Reading a nanobody interface, swap by swap

The target is peptidyl-prolyl cis-trans isomerase C: MSKAAARHILVATEAKCLDLKKQIENGTDFAELARKHSTCPSGKQGGALGTFGRGQMVPEFDQVVFSAPVGEVQMVQTQFGYHLVEVTHRAD

The starting nanobody, numbered sequentially along its chain, is: EVQLVESGGGLVQAGGSLRLFCAASGFTLSDYLTAWLRQAPGKRREWVALIREDGITYYADSVKDRFTISRDNAKNTVSLQMNSLKPEDTAIYFCARLEDALPPLWGQGTQVTVSS

This is the structural model for those sequences.
């Protein structure tokens, strides 16, 4: 079955999420932004989620993680706000 | 067993106040990110307030300065104080335990109705 590893940053607003995305695109370290800004406890570990299978995460997040190019930061909205997510590894 | 149970909903006039409670059993709320969300008729469920394990809080713009989320660690509860209520605040309010992008643990919801 499909497996992926990813990291993410959850923030409350789209504006904040886009701002952080732009900072990452300009070279700011993803893990540092996760530590500083993520509302999730995983932010303390740079946003790392470890390895998980298809269907384990909420549908919006799952769809992005199992379709996006590895290494590209994507924005996804869930009921809890806006995520920046980067797939670090995927095995299909 | 692990669950969340909301209470405190009801009918209130515009401009009034209401306090919601969310009681957790089977786990310690202060270990998790906890949220209040709401679902108005015909709309998607949206978050309104969050409290982190370390106590830092966040609010949606639509409720900022009117709603206050707080946690009572001794009672293992989270509450939502809602002031200056408006008819557009009418919704089913849900408490949720969040863990990254995993499916949340949900309460059953409590109805809040604000009449004009």
């Amino acid at each position: 079955m499909s497996k992926a590893a990813a990291r993410h940053i959850l923030v409350a607003t789209e504006a904040k999420c886009l701002d952080l995305k732009k900072q990452i695109e300009n070279g700011t370290d993803f893990a540092e932004l996760a530590r500083k800004h993520s509302t999730c406890p995983s932010g303390k570990q740079g946003g790392a989620l470890g390895t998980f299978g298809r269907g384990q995460m909420v549908p919006e997040f799952d769809q992005v993680v199992f379709s996006a190019p590895v290494g590209e930061v994507q924005m996804v909205q869930t009921q809890f706000g806006y995520h920046l997510v980067e797939v670090t590894h995927r095995a299909d | 067993e692990v669950q969340l149970v909301e209470s405190g909903g009801g009918l209130v006039q515009a401009g009034g106040s209401l306090r919601l409670f969310c009681a957790a059993s089977g786990f310690t709320l202060s270990d998790y990110l906890t949220a209040w969300l709401r679902q108005a008729p015909g709309k998607r469920r949206e978050w309104v307030a969050l409290i982190r394990e370390d106590g830092i809080t966040y609010y949606a713009d639509s409720v900022k300065d009117r709603f206050t989320i707080s946690r009572d660690n001794a009672k293992n509860t989270v509450s939502l104080q809602m002031n200056s209520l408006k008819p557009e605040d009418t919704a089913i309010y849900f408490c949720a335990r969040l863990e990254d992008a995993l499916p949340p643990l949900w309460g059953q919801g409590t109805q809040v109705t604000v009449s004009s």

Every structure and every effect on binding described here comes from computation, not from experiment.

Pro103, in the binder's CDR3 loop, rests against the target's Met57. What happens if we swap Pro103 to Asp?

Prediction: The swap is very harmful, and the complex can no longer be modelled with confidence. Proline restrains the backbone and offers a nonpolar ring, so aspartate probably both loosens the loop and brings a charge beside a greasy methionine. The starting design remains the reference, the best design so far, on which each step builds.

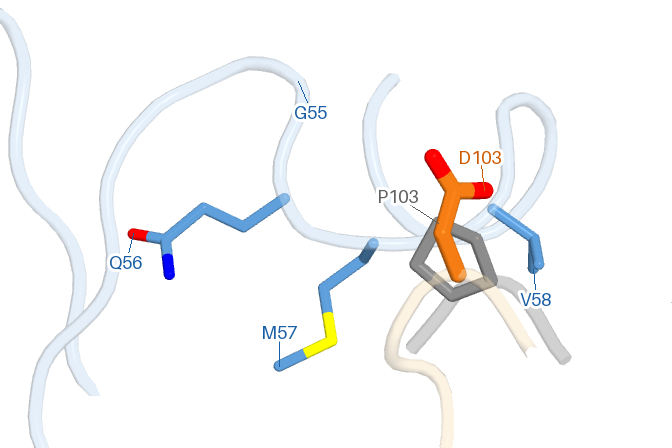
Pro103 to Asp near target Gln56, Met57 and Val58, with the old side chain gray, the new one orange and the target's residues blue. Each close-up shows one of several predicted models, with close polar atoms joined by dashes; some don't hold up in repeat predictions, and the text doesn't count them.

What about Pro103 to Ser, a small, uncharged residue in place of the ring that touches Met57?

Prediction: This is harmful, though less so than aspartate, and proline stays. Ser103 hydrogen-bonds to the backbone of target Gln56, and nearby binder residues pick up contacts with target Cys40, Gln56 and Val58. Apparently these do not repay the loss of proline's shape and its packing on Met57.

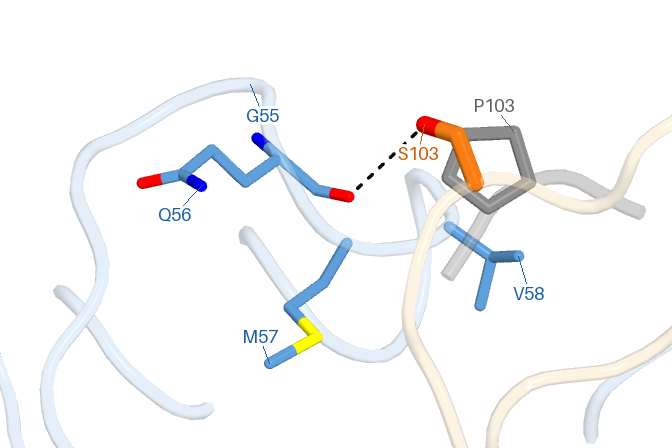
Pro103 to Ser, with target Gln56, Met57 and Val58.

The binder's Tyr58, in CDR2, lies against target Thr39, while Pro103 meets Met57. How does the design fare with Tyr58 to Asn and Pro103 to Thr together?

Prediction: The pair is very harmful and is dropped. No reliable placement of the binder emerges. Each swap trades a ring for a small polar group, and this step cannot divide the blame between them.

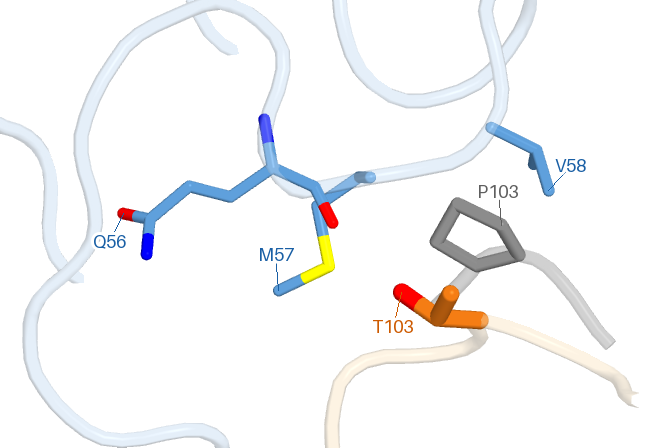
Pro103 to Thr, with target Gln56, Met57 and Val58.

Arg52, in the binder's CDR2, also leans on target Thr39. What do you expect from Arg52 to Ser?

Prediction: The swap is helpful, and this design becomes the reference. Ser52 only grazes Thr39, so the gain hardly comes from its own contacts. One plausible reason is that it removes a long, positive side chain from the neighborhood of the target's positive Lys44.

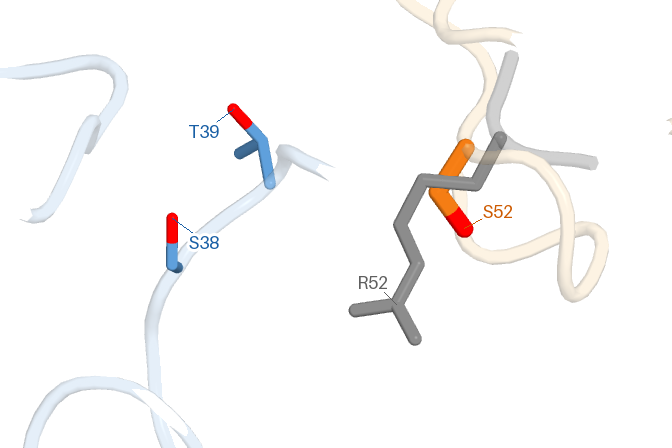
Arg52 to Ser, with target Ser38 and Thr39.

Leu33, in the binder's CDR1, sits against the same Thr39. What follows from Leu33 to Ile, the same atoms differently arranged?

Prediction: The change is very harmful, leaving no trustworthy model of the complex, and leucine is kept. Isoleucine branches right beside the backbone and leucine one carbon farther out. The site seems to need leucine's particular shape as well as its nonpolar character.

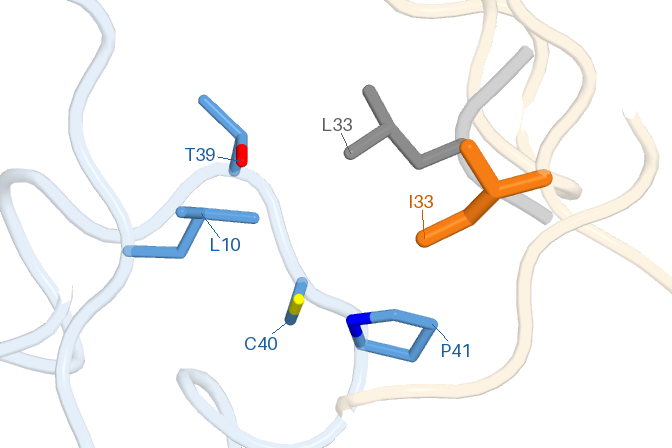
Leu33 to Ile, with target Leu10, Thr39, Cys40 and Pro41.

The binder's new Ser52 scarcely reaches target Thr39. What does Ser52 to Pro do?

Prediction: It is harmless but brings no gain, so serine stays. Pro52 settles against Thr39 and the binder's Glu53 packs more closely on target Lys44, while the binder's Asp54 loses a salt bridge to that lysine. These changes may roughly cancel.

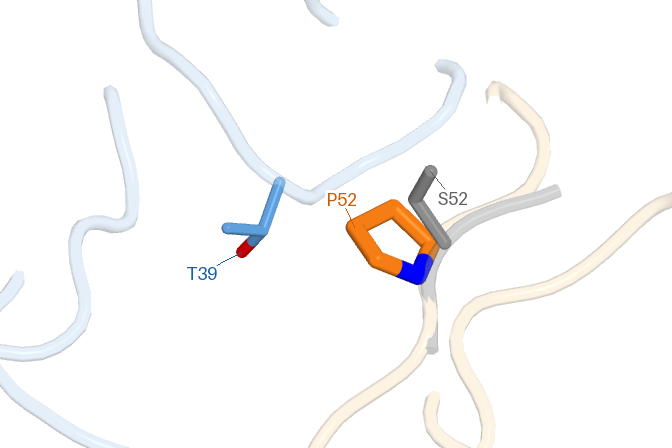
Ser52 to Pro, with target Thr39.

In CDR3, the binder's Asp100 hydrogen-bonds to target His8 and Ser42 and packs against His8 and Leu49, and Pro103 still touches Met57. What if we combine Asp100 to Asn with Pro103 to Gly?

Prediction: Together they are very harmful, and neither is kept. The binder's position becomes too uncertain to read contacts from. The loop loses a charge and gains a very flexible residue at once, and either could contribute.

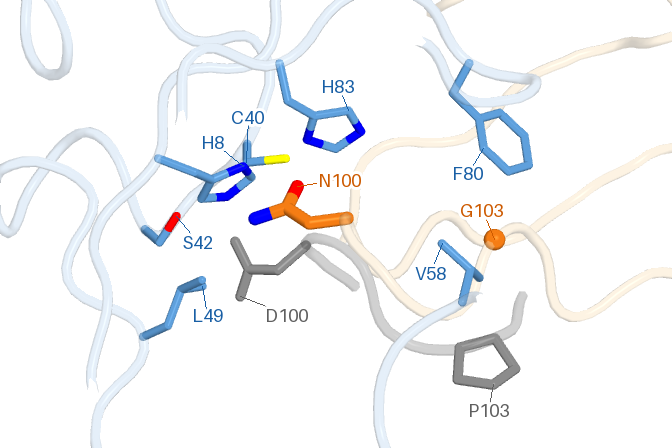
Asp100 to Asn and Pro103 to Gly, overlaid on the reference's pose, with target His8, Ser42, Leu49 and Val58.

Leu102, also in the binder's CDR3, lies on target Met57. How does Leu102 to Val turn out?

Prediction: The effect is very harmful, so the reference stands. Val102 still touches Met57, but the binder's Tyr58, over in CDR2, loses a contact it has in the reference with target Ala12. The shorter, branched residue may shift how the whole binder sits, although the contacts explain little of so large a loss.

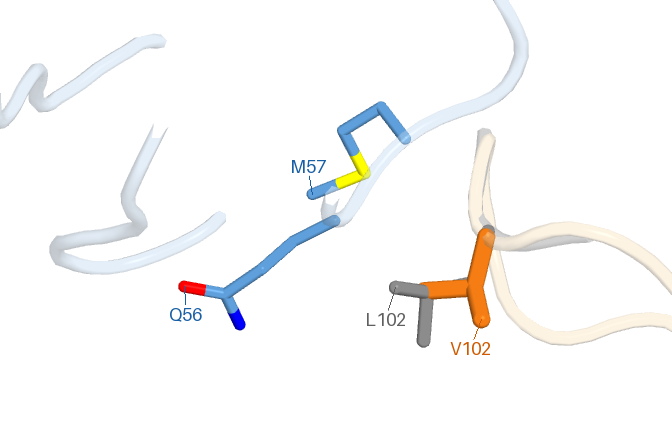
Leu102 to Val, with target Gln56 and Met57.

Return to the binder's Leu33 and its contact with target Thr39. What comes of Leu33 to Asn, similar in outline but polar?

Prediction: This swap is very harmful and is discarded. Asn33 does form a hydrogen bond to the backbone of Thr39, but an amide is costly to pull out of water and probably replaces leucine's packing poorly. Taken with isoleucine, this suggests that both shape and greasiness matter here.

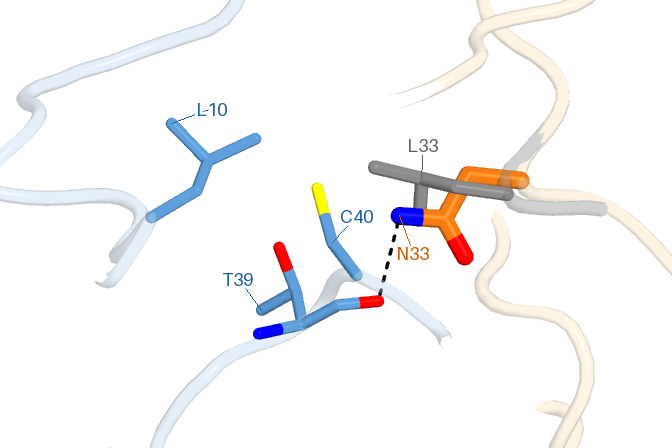
Leu33 to Asn, with target Leu10, Thr39 and Cys40.

In the reference, the binder's Tyr58 spans target Ala12 and Thr39. What does Tyr58 to Asn do by itself?

Prediction: Alone, it is very harmful, and tyrosine remains. Asn58 has no packing on Ala12 and only brushes Thr39, so the broad aromatic ring is likely needed to cover both. This swap could account for the earlier loss alongside Pro103 to Thr, though that does not clear the threonine.

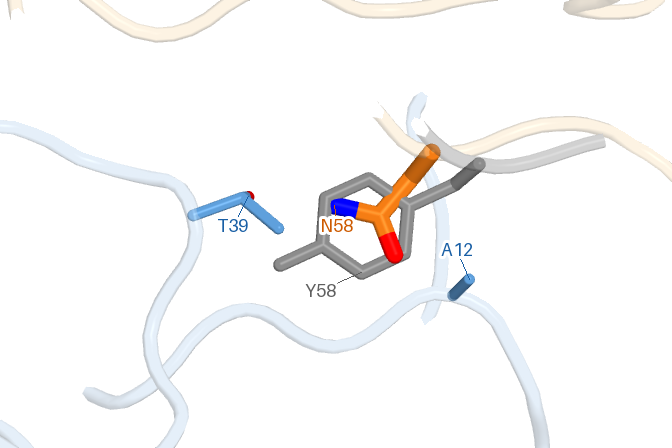
Tyr58 to Asn, with target Ala12 and Thr39.

Glu53, in the binder's CDR2, touches target Pro41 and forms a salt bridge with Lys44. What happens when we shorten it, Glu53 to Asp?

Prediction: Shortening is helpful, and Asp53 joins the reference. It keeps both the Pro41 contact and the salt bridge, so the contacts alone do not explain the gain. Perhaps a side chain with fewer rotatable bonds gives up less freedom in holding the same lysine.

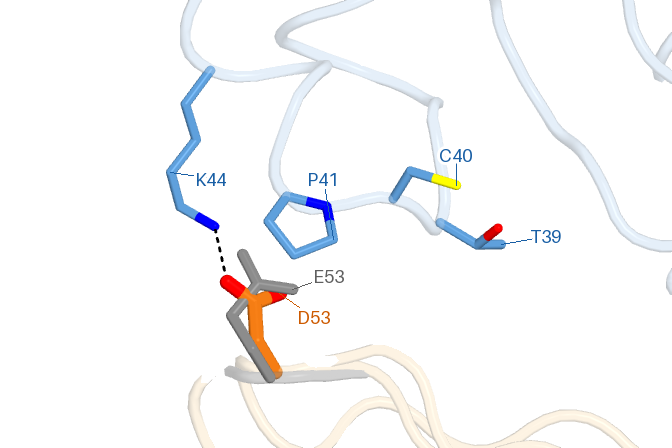
Glu53 to Asp, with target Pro41 and Lys44.

The binder's Leu50, in CDR2, lightly touches target Ala12 and Phe80, and its Leu98, in CDR3, packs on Phe80. What is the result of Leu50 to Met with Leu98 to Val?

Prediction: The combination is helpful, and both swaps carry forward. Met50 remains at the fringe of Ala12 and Phe80, and Val98 still meets Phe80. The binder's Ala96 now reaches Phe80 too, and its Pro103 reaches target Val58. The nonpolar surfaces may be nesting more closely, but neither swap can be credited separately.

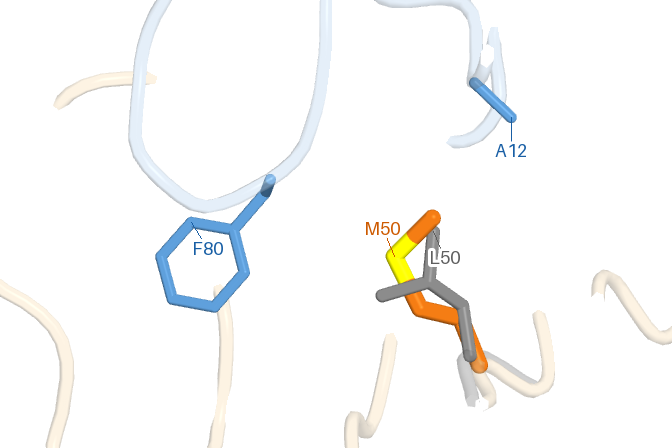
Leu50 to Met, with target Ala12 and Phe80.

The binder's Pro103 now covers both Met57 and Val58 of the target. How does Pro103 to Ala, small and still nonpolar, compare?

Prediction: Alanine is harmful, and the reference keeps proline. Ala103 loses Met57 and makes only glancing contact with target Gln56 and Val58. Like the other replacements here, it probably lacks the ring's combination of packing surface and backbone restraint.

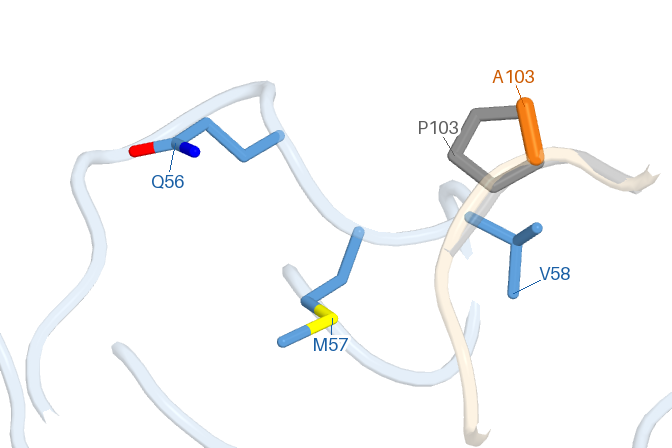
Pro103 to Ala, with target Gln56, Met57 and Val58.

The binder's Asp53 rests on target Pro41 and pairs with Lys44. What does reversing its charge, Asp53 to Arg, bring?

Prediction: The reversal is very harmful and is not retained. Arg53 lies against Pro41 and Lys44, and the binder's Asp100 gains a contact with target Cys40, but the salt bridge at position 53 is gone. Two positive groups now sit together, and their repulsion likely outweighs the packing.

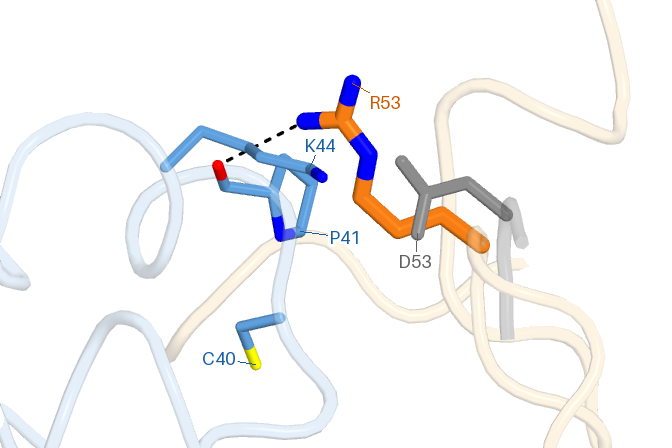
Asp53 to Arg, with target Cys40, Pro41 and Lys44.

The binder's Val98 touches target Phe80, while its Asp100 bonds to His8 and Ser42 and lies against Leu49. Where do Val98 to Ile and Asp100 to Asn take us?

Prediction: This pair is harmful, so the reference is unchanged. Ile98 still meets Phe80, and Asn100 keeps aspartate's hydrogen bonds and packing, which leaves no visible cause. Neutral asparagine may bond more weakly, or isoleucine may crowd the phenylalanine. The far larger loss when Asn100 comes with Gly103 hints that glycine does much of the damage there.

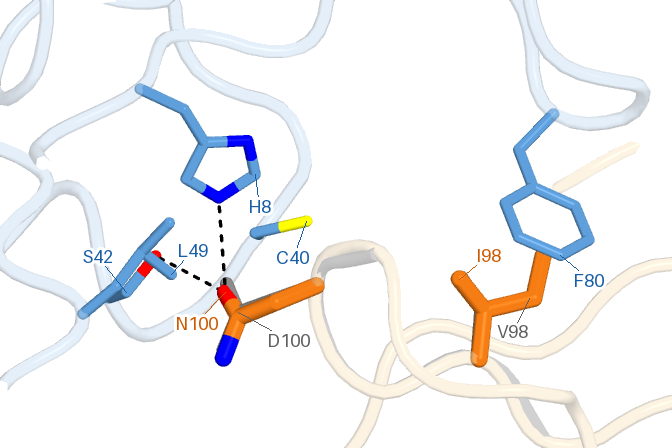
Val98 to Ile and Asp100 to Asn, with target His8, Ser42, Leu49 and Phe80.

Asp54, in the binder's CDR2, forms its own salt bridge with target Lys44, and Val98 sits on Phe80. What should we expect of Asp54 to Glu plus Val98 to Asn?

Prediction: The two together are harmful and are set aside. Glu54 keeps the salt bridge and also packs on Lys44, and the binder's Asp100 picks up target Cys40. Asn98 still touches Phe80, but the binder's Trp106 loses its contact with that ring. A polar amide disturbing this nonpolar cluster is a reasonable suspect, though the glutamate cannot be excluded.

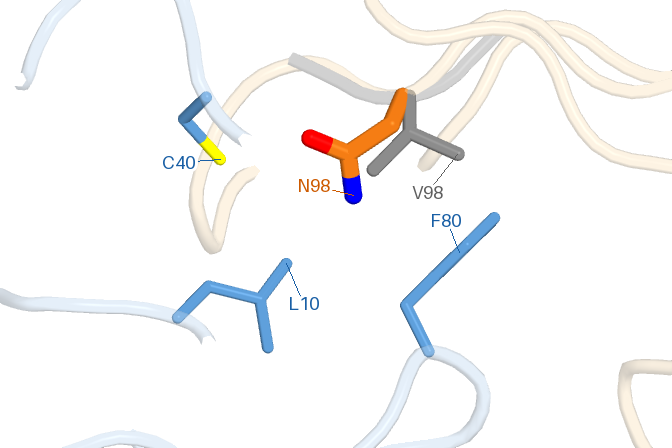
Val98 to Asn, with target Leu10, Cys40 and Phe80.

Consider the same salt bridge between the binder's Asp54 and target Lys44. What happens on removing the charge, Asp54 to Asn?

Prediction: The swap is harmless, leaving the design about where it is, and the reference keeps aspartate. Asn54 hydrogen-bonds to Lys44 instead. With Asp53 still supplying a negative charge next door, a neutral partner seems sufficient here.

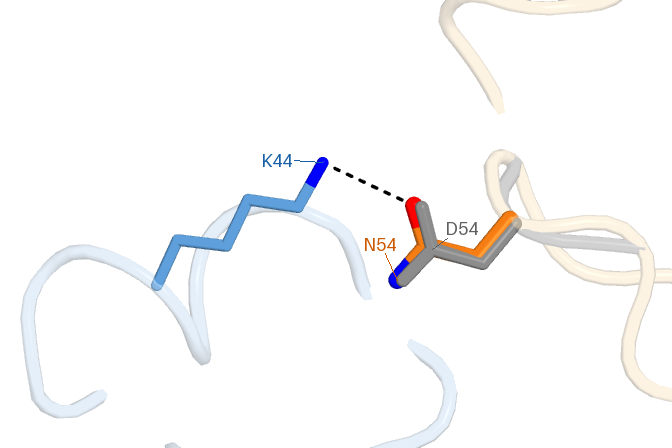
Asp54 to Asn, with target Lys44.

The best design overall carries Leu50 to Met, Arg52 to Ser, Glu53 to Asp and Leu98 to Val. It is predicted to bind far better than the start, and its interface is modelled with confidence.

Its sequence is: EVQLVESGGGLVQAGGSLRLFCAASGFTLSDYLTAWLRQAPGKRREWVAMISDDGITYYADSVKDRFTISRDNAKNTVSLQMNSLKPEDTAIYFCARVEDALPPLWGQGTQVTVSS

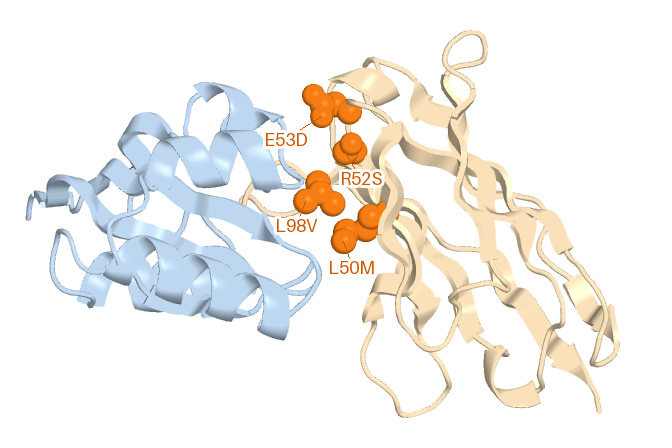
The whole final complex, with the target pale blue, the binder pale orange and the side chains that differ from the start as orange spheres.

So what does this target want from a binder? Around its Phe80, the predictions favor a close-fitting nonpolar cradle, formed by the binder's Ala35, Leu37, Trp47, Ala96, Val98, Pro104 and Trp106, with Val98 best supported in the company of Met50. At target Met57 and Val58, they favor Leu102 and the rigid Pro103, beside Ala101, whose backbone bonds to Val58. Target Thr39 is best met by Leu33 and the ring of Tyr58, which also covers Ala12.

Among the polar contacts, the predictions favor a short acid at binder position 53 facing target Lys44, a compact residue at 52, and either aspartate or asparagine at 54. Asp100 is worth keeping against target His8 and Ser42, although it is never swapped alone.

They disfavor arginine at binder positions 52 and 53, any tested replacement of Pro103, branching beside the backbone at 33 or 102, and asparagine at 33 or 58. In these models, a new hydrogen bond does not make up for losing a well-fitted nonpolar side chain.